Nanobody mutations at the KH-like domain of Der

The binder covered a surface of β-strands, an adjoining helix and nearby loops on the KH-like domain of the GTPase Der from Novosphingobium aromaticivorans. Every structure and every effect on binding came from a prediction model's assessment of the interface, not from measurement.

Target sequence: KRVPTAALNRWFDDALAANPPPAPGGRRIKLRYITQAKTRPPGFVLFGTRLDQLPESYRRYLINGIRRELGFDAVPIRLTLRSPK

Starting nanobody: QVQLQESGGGLVQAGGSLRLSCAASGRTGSILLMGWFRQAPGKEREFVAAVHWEDGSAYNADSVKGRFTISRDNAKNTVSLQMNSLKPEDTAVYYCAAYALSEDGDDVPDYWGQGTQVTVSS

In silico complex, binder last:
């Protein structure tokens, strides 16, 4: 199963609005874009800044949302975080 | 597996314009995101602009918003950065970068060009 990038980012925008990521040290973690890179198993890549500071609880929030709302229930999924250095 | 070649750098007066191009070759079908970073002497490399490969949507750093436009020509595997209203603080080496899915699909390595110098004189 593959989710088109536009649909994925519409879901992603809603997920961020419902539960904004934290701003540790006053500098914001900016979650910019998500795409599905592979289908077997489903793999997603999240692009943004300072993603090394993203709490594991927030990472799980996104994974659970993908599973529940985009139809990947009971499927192992991988979420890879990429930040510019 | 992805090679990047920049072009278009040079010397320009403040208020002027330049257009950078970056051609990708190799496993270009694996590219997920492509864009530009820059590094001035003695400073950290910073994000400038990126375009999402699948849908062509783009975003820019706040410091260049309204002045720089990134665009993609997917037929040629090329991204361009149109830089208008250039300021001396835009002086830097500009690097093309791409994030692409690895052959086994388990990683998203990054690839970098050699950089092109942009110098904006006052």
């Amino acid at each position: 199963k593959r989710v088109p990038t536009a649909a994925l980012n519409r879901w992603f925008d809603d997920a961020l609005a419902a539960n904004p990521p934290p701003a540790p040290g006053g500098r914001r973690i900016k979650l910019r874009y998500i795409t599905q890179a592979k289908t077997r198993p489903p793999g997603f890549v999240l692009f943004g800044t300072r993603l090394d500071q993203l709490p594991e609880s927030y990472r799980r929030y996104l994974i659970n949302g993908i599973r529940r709302e985009l139809g990947f229930d009971a499927v192992p999924i991988r979420l890879t975080l990429r930040s510019p250095k | 597996q992805v090679q990047l070649q920049e072009s278009g750098g040079g010397l320009v007066q403040a208020g002027g314009s330049l257009r950078l191009s970056c051609a990708a070759s190799g496993r270009t079908g694996s590219i997920l995101l492509m864009g530009w970073f820059r590094q001035a002497p003695g400073k950290e490399r910073e994000f400038v602009a990126a375009v999402h490969w699948e849908d062509g949507s783009a975003y820019n750093a706040d410091s260049v918003k309204g002045r720089f436009t990134i665009s993609r020509d997917n037929a040629k595997n090329t991204v361009s950065l149109q830089m208008n209203s250039l300021k001396p603080e835009d002086t830097a080496v500009y690097y093309c970068a791409a994030y692409a899915l690895s052959e086994d699909g388990d990683d998203v390595p990054d690839y970098w060009g050699q950089g092109t110098q942009v110098t904006v004189s006052s």

Residues were numbered sequentially along each chain, not by an antibody scheme. Each variant was made from, and compared with, the best design so far, called the template. The starting nanobody could not be placed reliably on the target.

Variant 1. Mutating binder valine 108 to threonine, in CDR3, lowered predicted affinity. A hydroxyl replaced a methyl group, but with neither complex reliably modelled, no contact explained the loss.

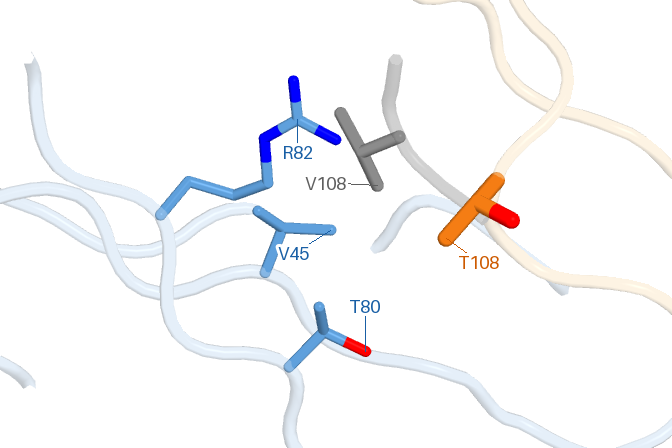
Valine 108 to threonine near target Val45, Thr80 and Arg82, with the old side chain gray, the new one orange and target residues blue. Here and below, any dashes link polar atoms that lie close in one sampled model; the text goes by what most predictions agree on, which may be fewer bonds.

Variant 2. Glutamate 54 to phenylalanine, in CDR2, ranked worse. An aromatic ring replaced a negative charge, and the binding position remained uncertain.

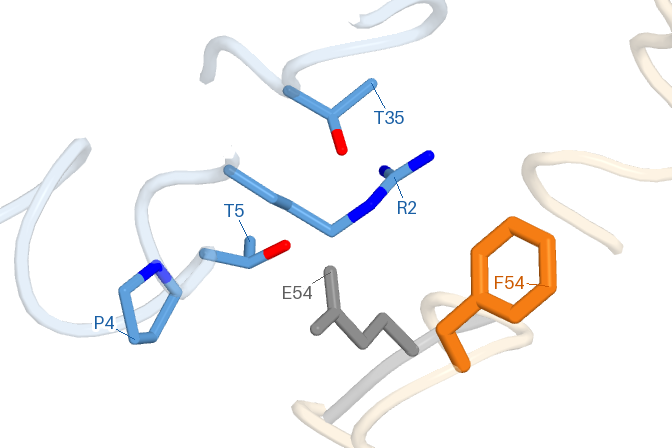
Glutamate 54 to phenylalanine near target Arg2, Pro4, Thr5 and Thr35.

Variant 3. Leucine 32 to methionine in CDR1, with valine 108 to lysine, reduced predicted binding. Both side chains became longer and more flexible, and one gained a charge, but their effects could not be separated.

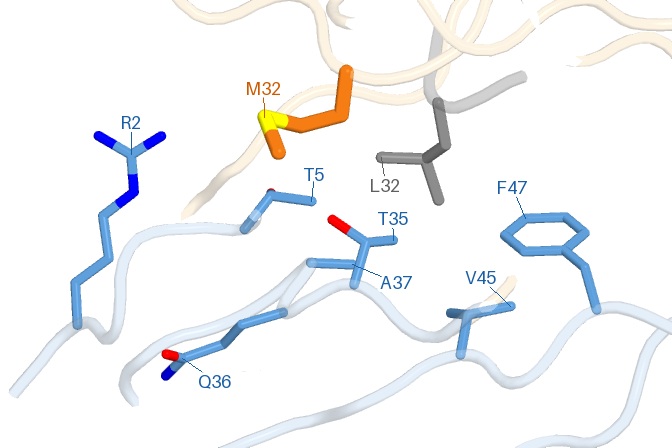
Leucine 32 to methionine near target Thr35, Gln36 and Ala37.

Variant 4. Leucine 33 to arginine in CDR1, with aspartate 55 to phenylalanine in CDR2, was computed to be unfavorable. The pair made the binder more positive and yielded no dependable contacts to interpret.

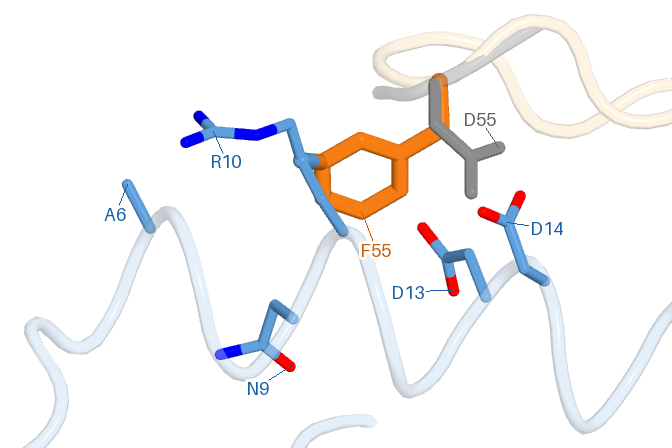
Aspartate 55 to phenylalanine near target Ala6, Asn9 and Arg10, with the old binder superposed on the new pose.

Variant 5. For leucine 33 to phenylalanine alone, predicted affinity was lower. The side chain stayed hydrophobic and grew bulkier, but the model was too uncertain to establish crowding.

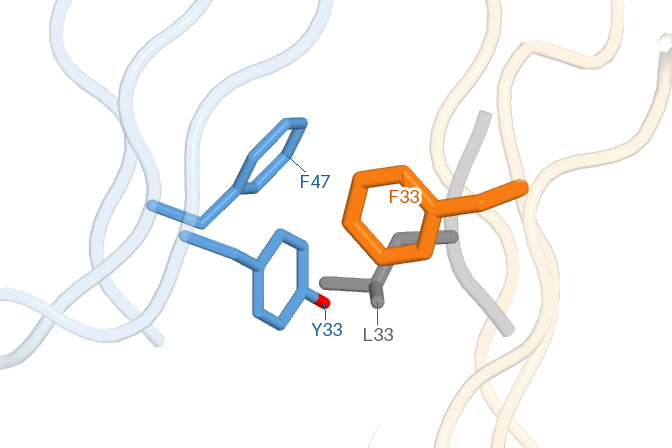
Leucine 33 to phenylalanine near target Tyr33 and Phe47.

Variant 6. Tyrosine 59 to tryptophan, in CDR2, left predicted binding essentially unchanged. The larger ring system did not settle the nanobody on the target.

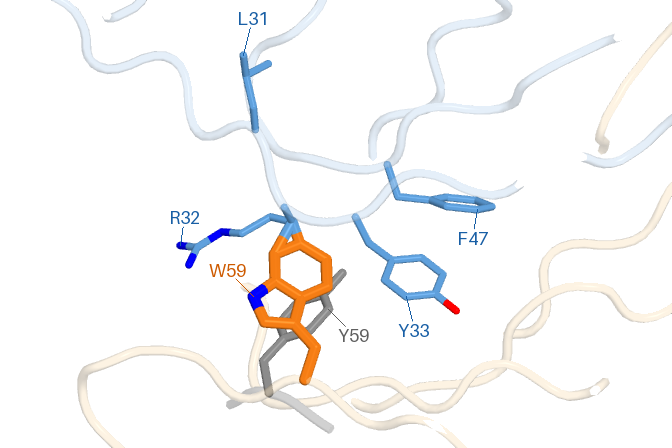
Tyrosine 59 to tryptophan near target Arg32, Tyr33 and Phe47.

Variant 7. Leucine 32 to serine ranked worse. It removed nonpolar surface from CDR1, although no trustworthy structure tied this to the result.

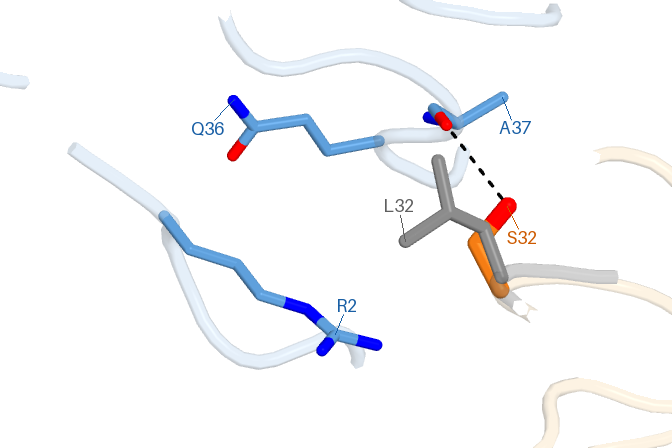
Leucine 32 to serine near target Arg2, Gln36 and Ala37, with the old binder superposed on the new pose.

Variant 8. Serine 57 to tryptophan, in CDR2, improved predicted binding. The complex now had a credible arrangement, in which Trp57 lay against target Thr5, Ala6 and Asn9 in the helix and Tyr33 on a strand. The broad indole probably anchored the loop by spanning both elements, which serine was too small to do. This variant became the template.

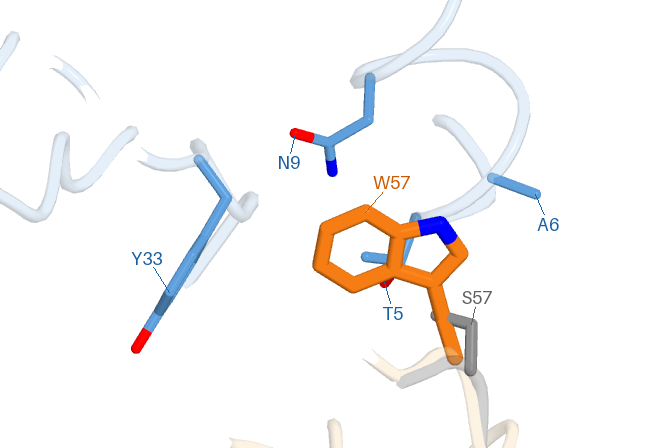
Serine 57 to tryptophan near target Thr5, Ala6, Asn9 and Tyr33, with the old binder superposed on the new pose.

Variant 9. With aspartate 55 to alanine, predicted affinity was far lower. Asp55 had hydrogen-bonded to both the side chain and the backbone of target Thr5. Alanine's methyl group could do neither, and the binding position became uncertain again, suggesting that these bonds helped fix CDR2 against the helix.

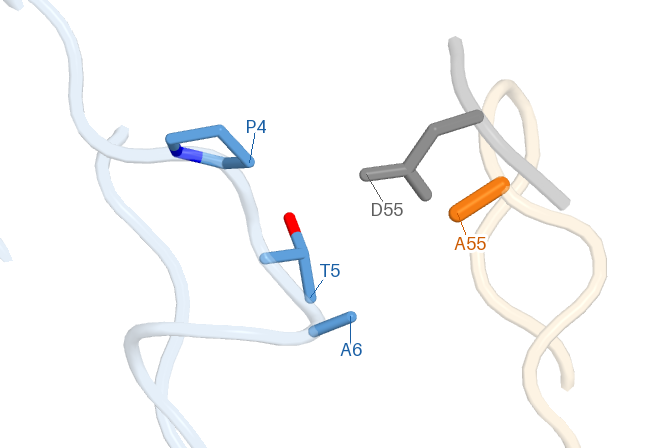
Aspartate 55 to alanine near target Pro4, Thr5 and Ala6.

Variant 10. Leucine 33 to lysine ranked far worse. Leu33 had rested against target Tyr33 and Phe47, whereas the lysine variant had no reliable placement. Burying a charge against this aromatic patch was probably costly.

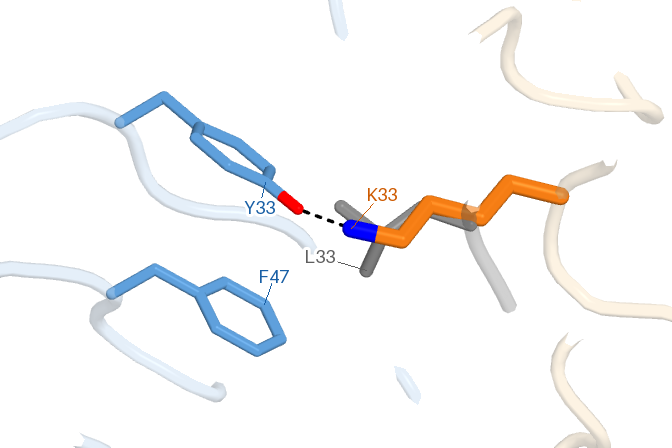
Leucine 33 to lysine near target Tyr33 and Phe47.

Variant 11. Leucine 33 to valine, with proline 109 to leucine in CDR3, was computed to be favorable. Val33 kept the contacts with target Tyr33 and Phe47, while Leu109, like the proline, only grazed target Arg82. These similar contacts did not explain the gain, and neither mutation was tested alone. Both passed into the template.

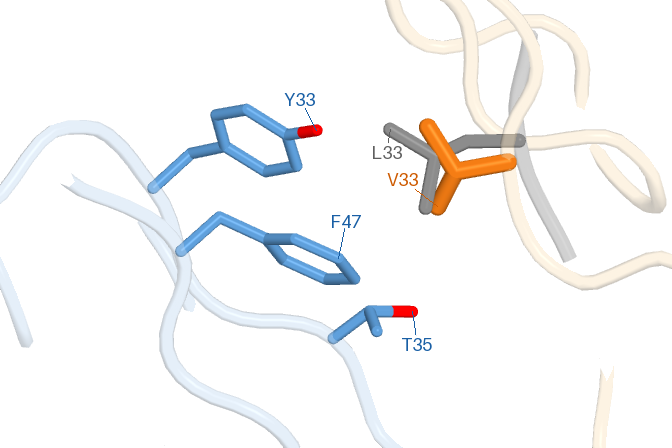
Leucine 33 to valine near target Tyr33, Thr35 and Phe47.

Variant 12. Predicted binding was reduced by tyrosine 99 to tryptophan with valine 108 to aspartate, both in CDR3. Trp99 met target Phe47 as tyrosine had. Asp108 still touched target Arg82 but lost valine's packing against target Val45 and its backbone hydrogen bond to Arg82. A new salt bridge between binder Asp106 and target Lys38 evidently did not compensate. Lost nonpolar contact was a plausible cause, though the tryptophan may have contributed.

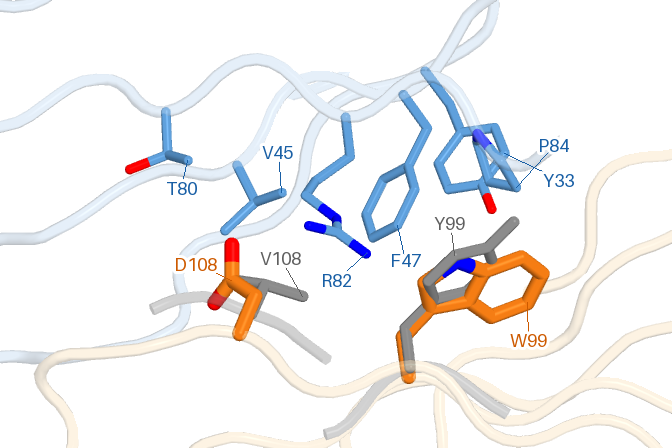
Tyrosine 99 to tryptophan and valine 108 to aspartate near target Val45, Phe47 and Arg82.

Variant 13. Valine 108 to threonine, made on the current template, ranked worse. Thr108 hydrogen-bonded to target Arg82 but gave up valine's backbone bond to it and the packing against Val45 and Arg82. Binder Arg45 and Trp112 gained contact with target Lys85, and binder Asp106 paired with target Lys38, without offsetting the loss. Because threonine and valine are similar in shape, the result suggested a preference for nonpolar character here.

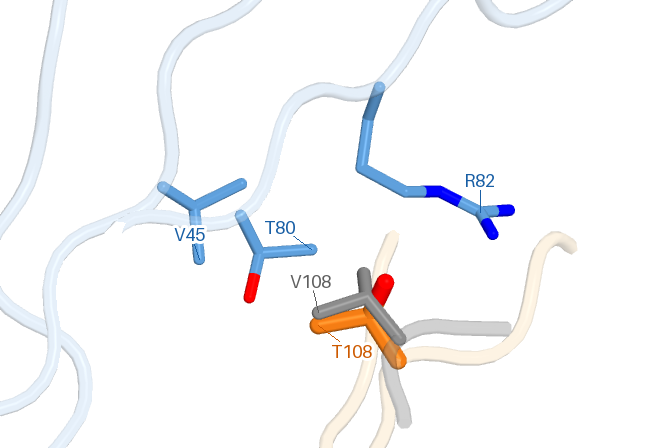
Valine 108 to threonine near target Val45, Thr80 and Arg82.

Variant 14. Leucine 32 to isoleucine, with aspartate 110 to glutamate in CDR3, gave higher predicted affinity. Ile32 contacted target Ala37 as leucine had. Glu110 kept the salt bridge to target Arg82 and also packed against it, although binder Val108 lost its backbone bond to that residue. Glutamate's extra methylene may have improved the fit, but its effect was not isolated. Both mutations were carried forward.

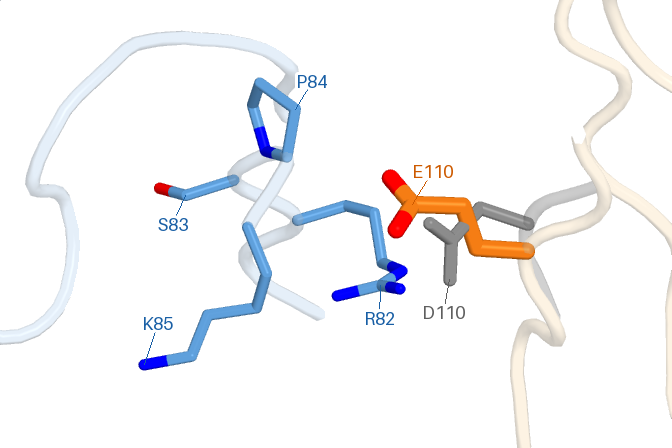
Aspartate 110 to glutamate near target Arg82, Ser83, Pro84 and Lys85.

Variant 15. Isoleucine 32 to leucine, with aspartate 107 to threonine in CDR3, ranked about the same. Either isomer at position 32 contacted target Ala37, and neither residue at 107 engaged the target consistently. Binder Glu54 lost its packing against target Arg2 with little net effect. The result hinted that Glu110 had driven the previous gain, unless these two mutations offset each other. The template was kept.

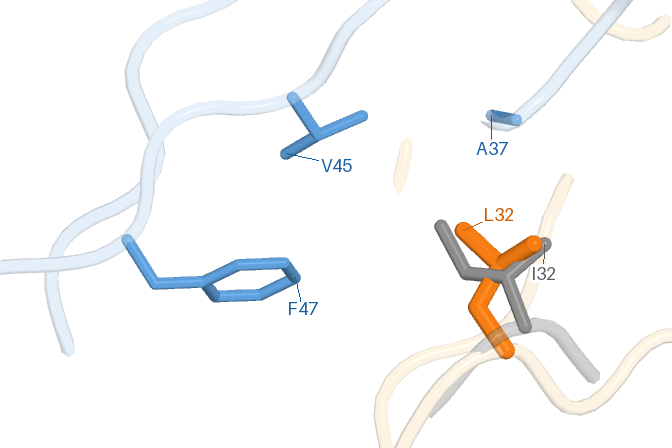
Isoleucine 32 to leucine near target Ala37, Val45 and Phe47.

Variant 16. Valine 108 to threonine, with glutamate 110 to aspartate, was computed to be unfavorable. Thr108 again exchanged packing against target Val45 and Arg82 for a hydrogen bond to Arg82, and Asp110 retained only the salt bridge. Binder Tyr99 shifted from target Arg82 to Pro84, and binder Trp112 reached target Lys85. Reduced packing around Arg82 was a likely cause, but threonine alone had already lowered predicted binding, so the aspartate's share was unknown.

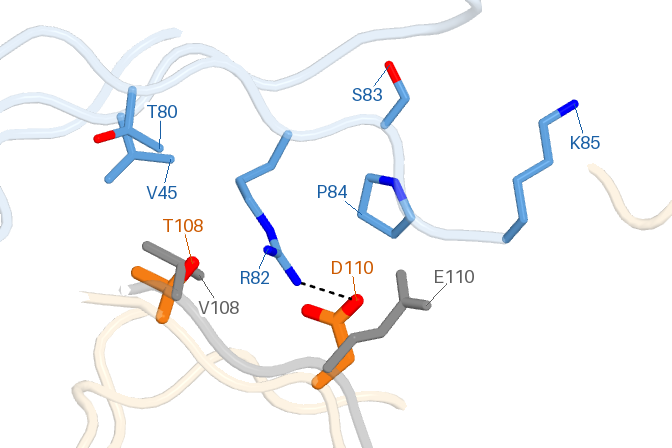
Glutamate 110 to aspartate and valine 108 to threonine near target Val45, Thr80 and Arg82.

The best design was variant 14, which carried Ile32, Val33, Trp57, Leu109 and Glu110. It ranked far better than the starting nanobody, and its interface was predicted with moderate confidence.

Final nanobody: QVQLQESGGGLVQAGGSLRLSCAASGRTGSIIVMGWFRQAPGKEREFVAAVHWEDGWAYNADSVKGRFTISRDNAKNTVSLQMNSLKPEDTAVYYCAAYALSEDGDDVLEYWGQGTQVTVSS

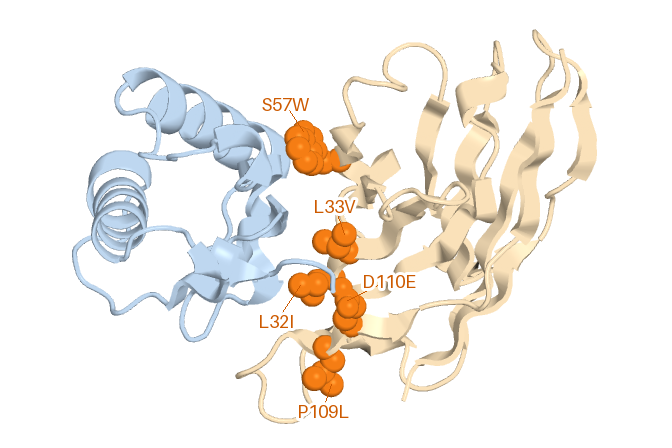
The whole final complex, with the target pale blue, the binder pale orange and side chains that differ from the start as orange spheres.

At the target's helix, the predictions favored a large aromatic at binder position 57, reaching across to target Tyr33, and a hydrogen-bond acceptor such as aspartate at 55 for target Thr5. Nearby, binder His52 hydrogen-bonded to target Thr5 and Thr35, and binder Glu54 formed a salt bridge with target Arg2.

On the strands, they favored aliphatic side chains: valine or leucine at binder position 33 against target Phe47, isoleucine or leucine at 32 against target Ala37, and valine at 108 against target Val45 and Arg82. An acid at 110, possibly best as glutamate, paired with Arg82. Binder Phe47 and Tyr59 covered target Arg32 and Tyr33, and binder Asp106 paired with target Arg78, although these contacts were not shown to be necessary.

The predictions argued against removing the acceptor at binder position 55, placing a positive charge or a phenyl ring at 33, or making 108 polar, even when new contacts appeared elsewhere.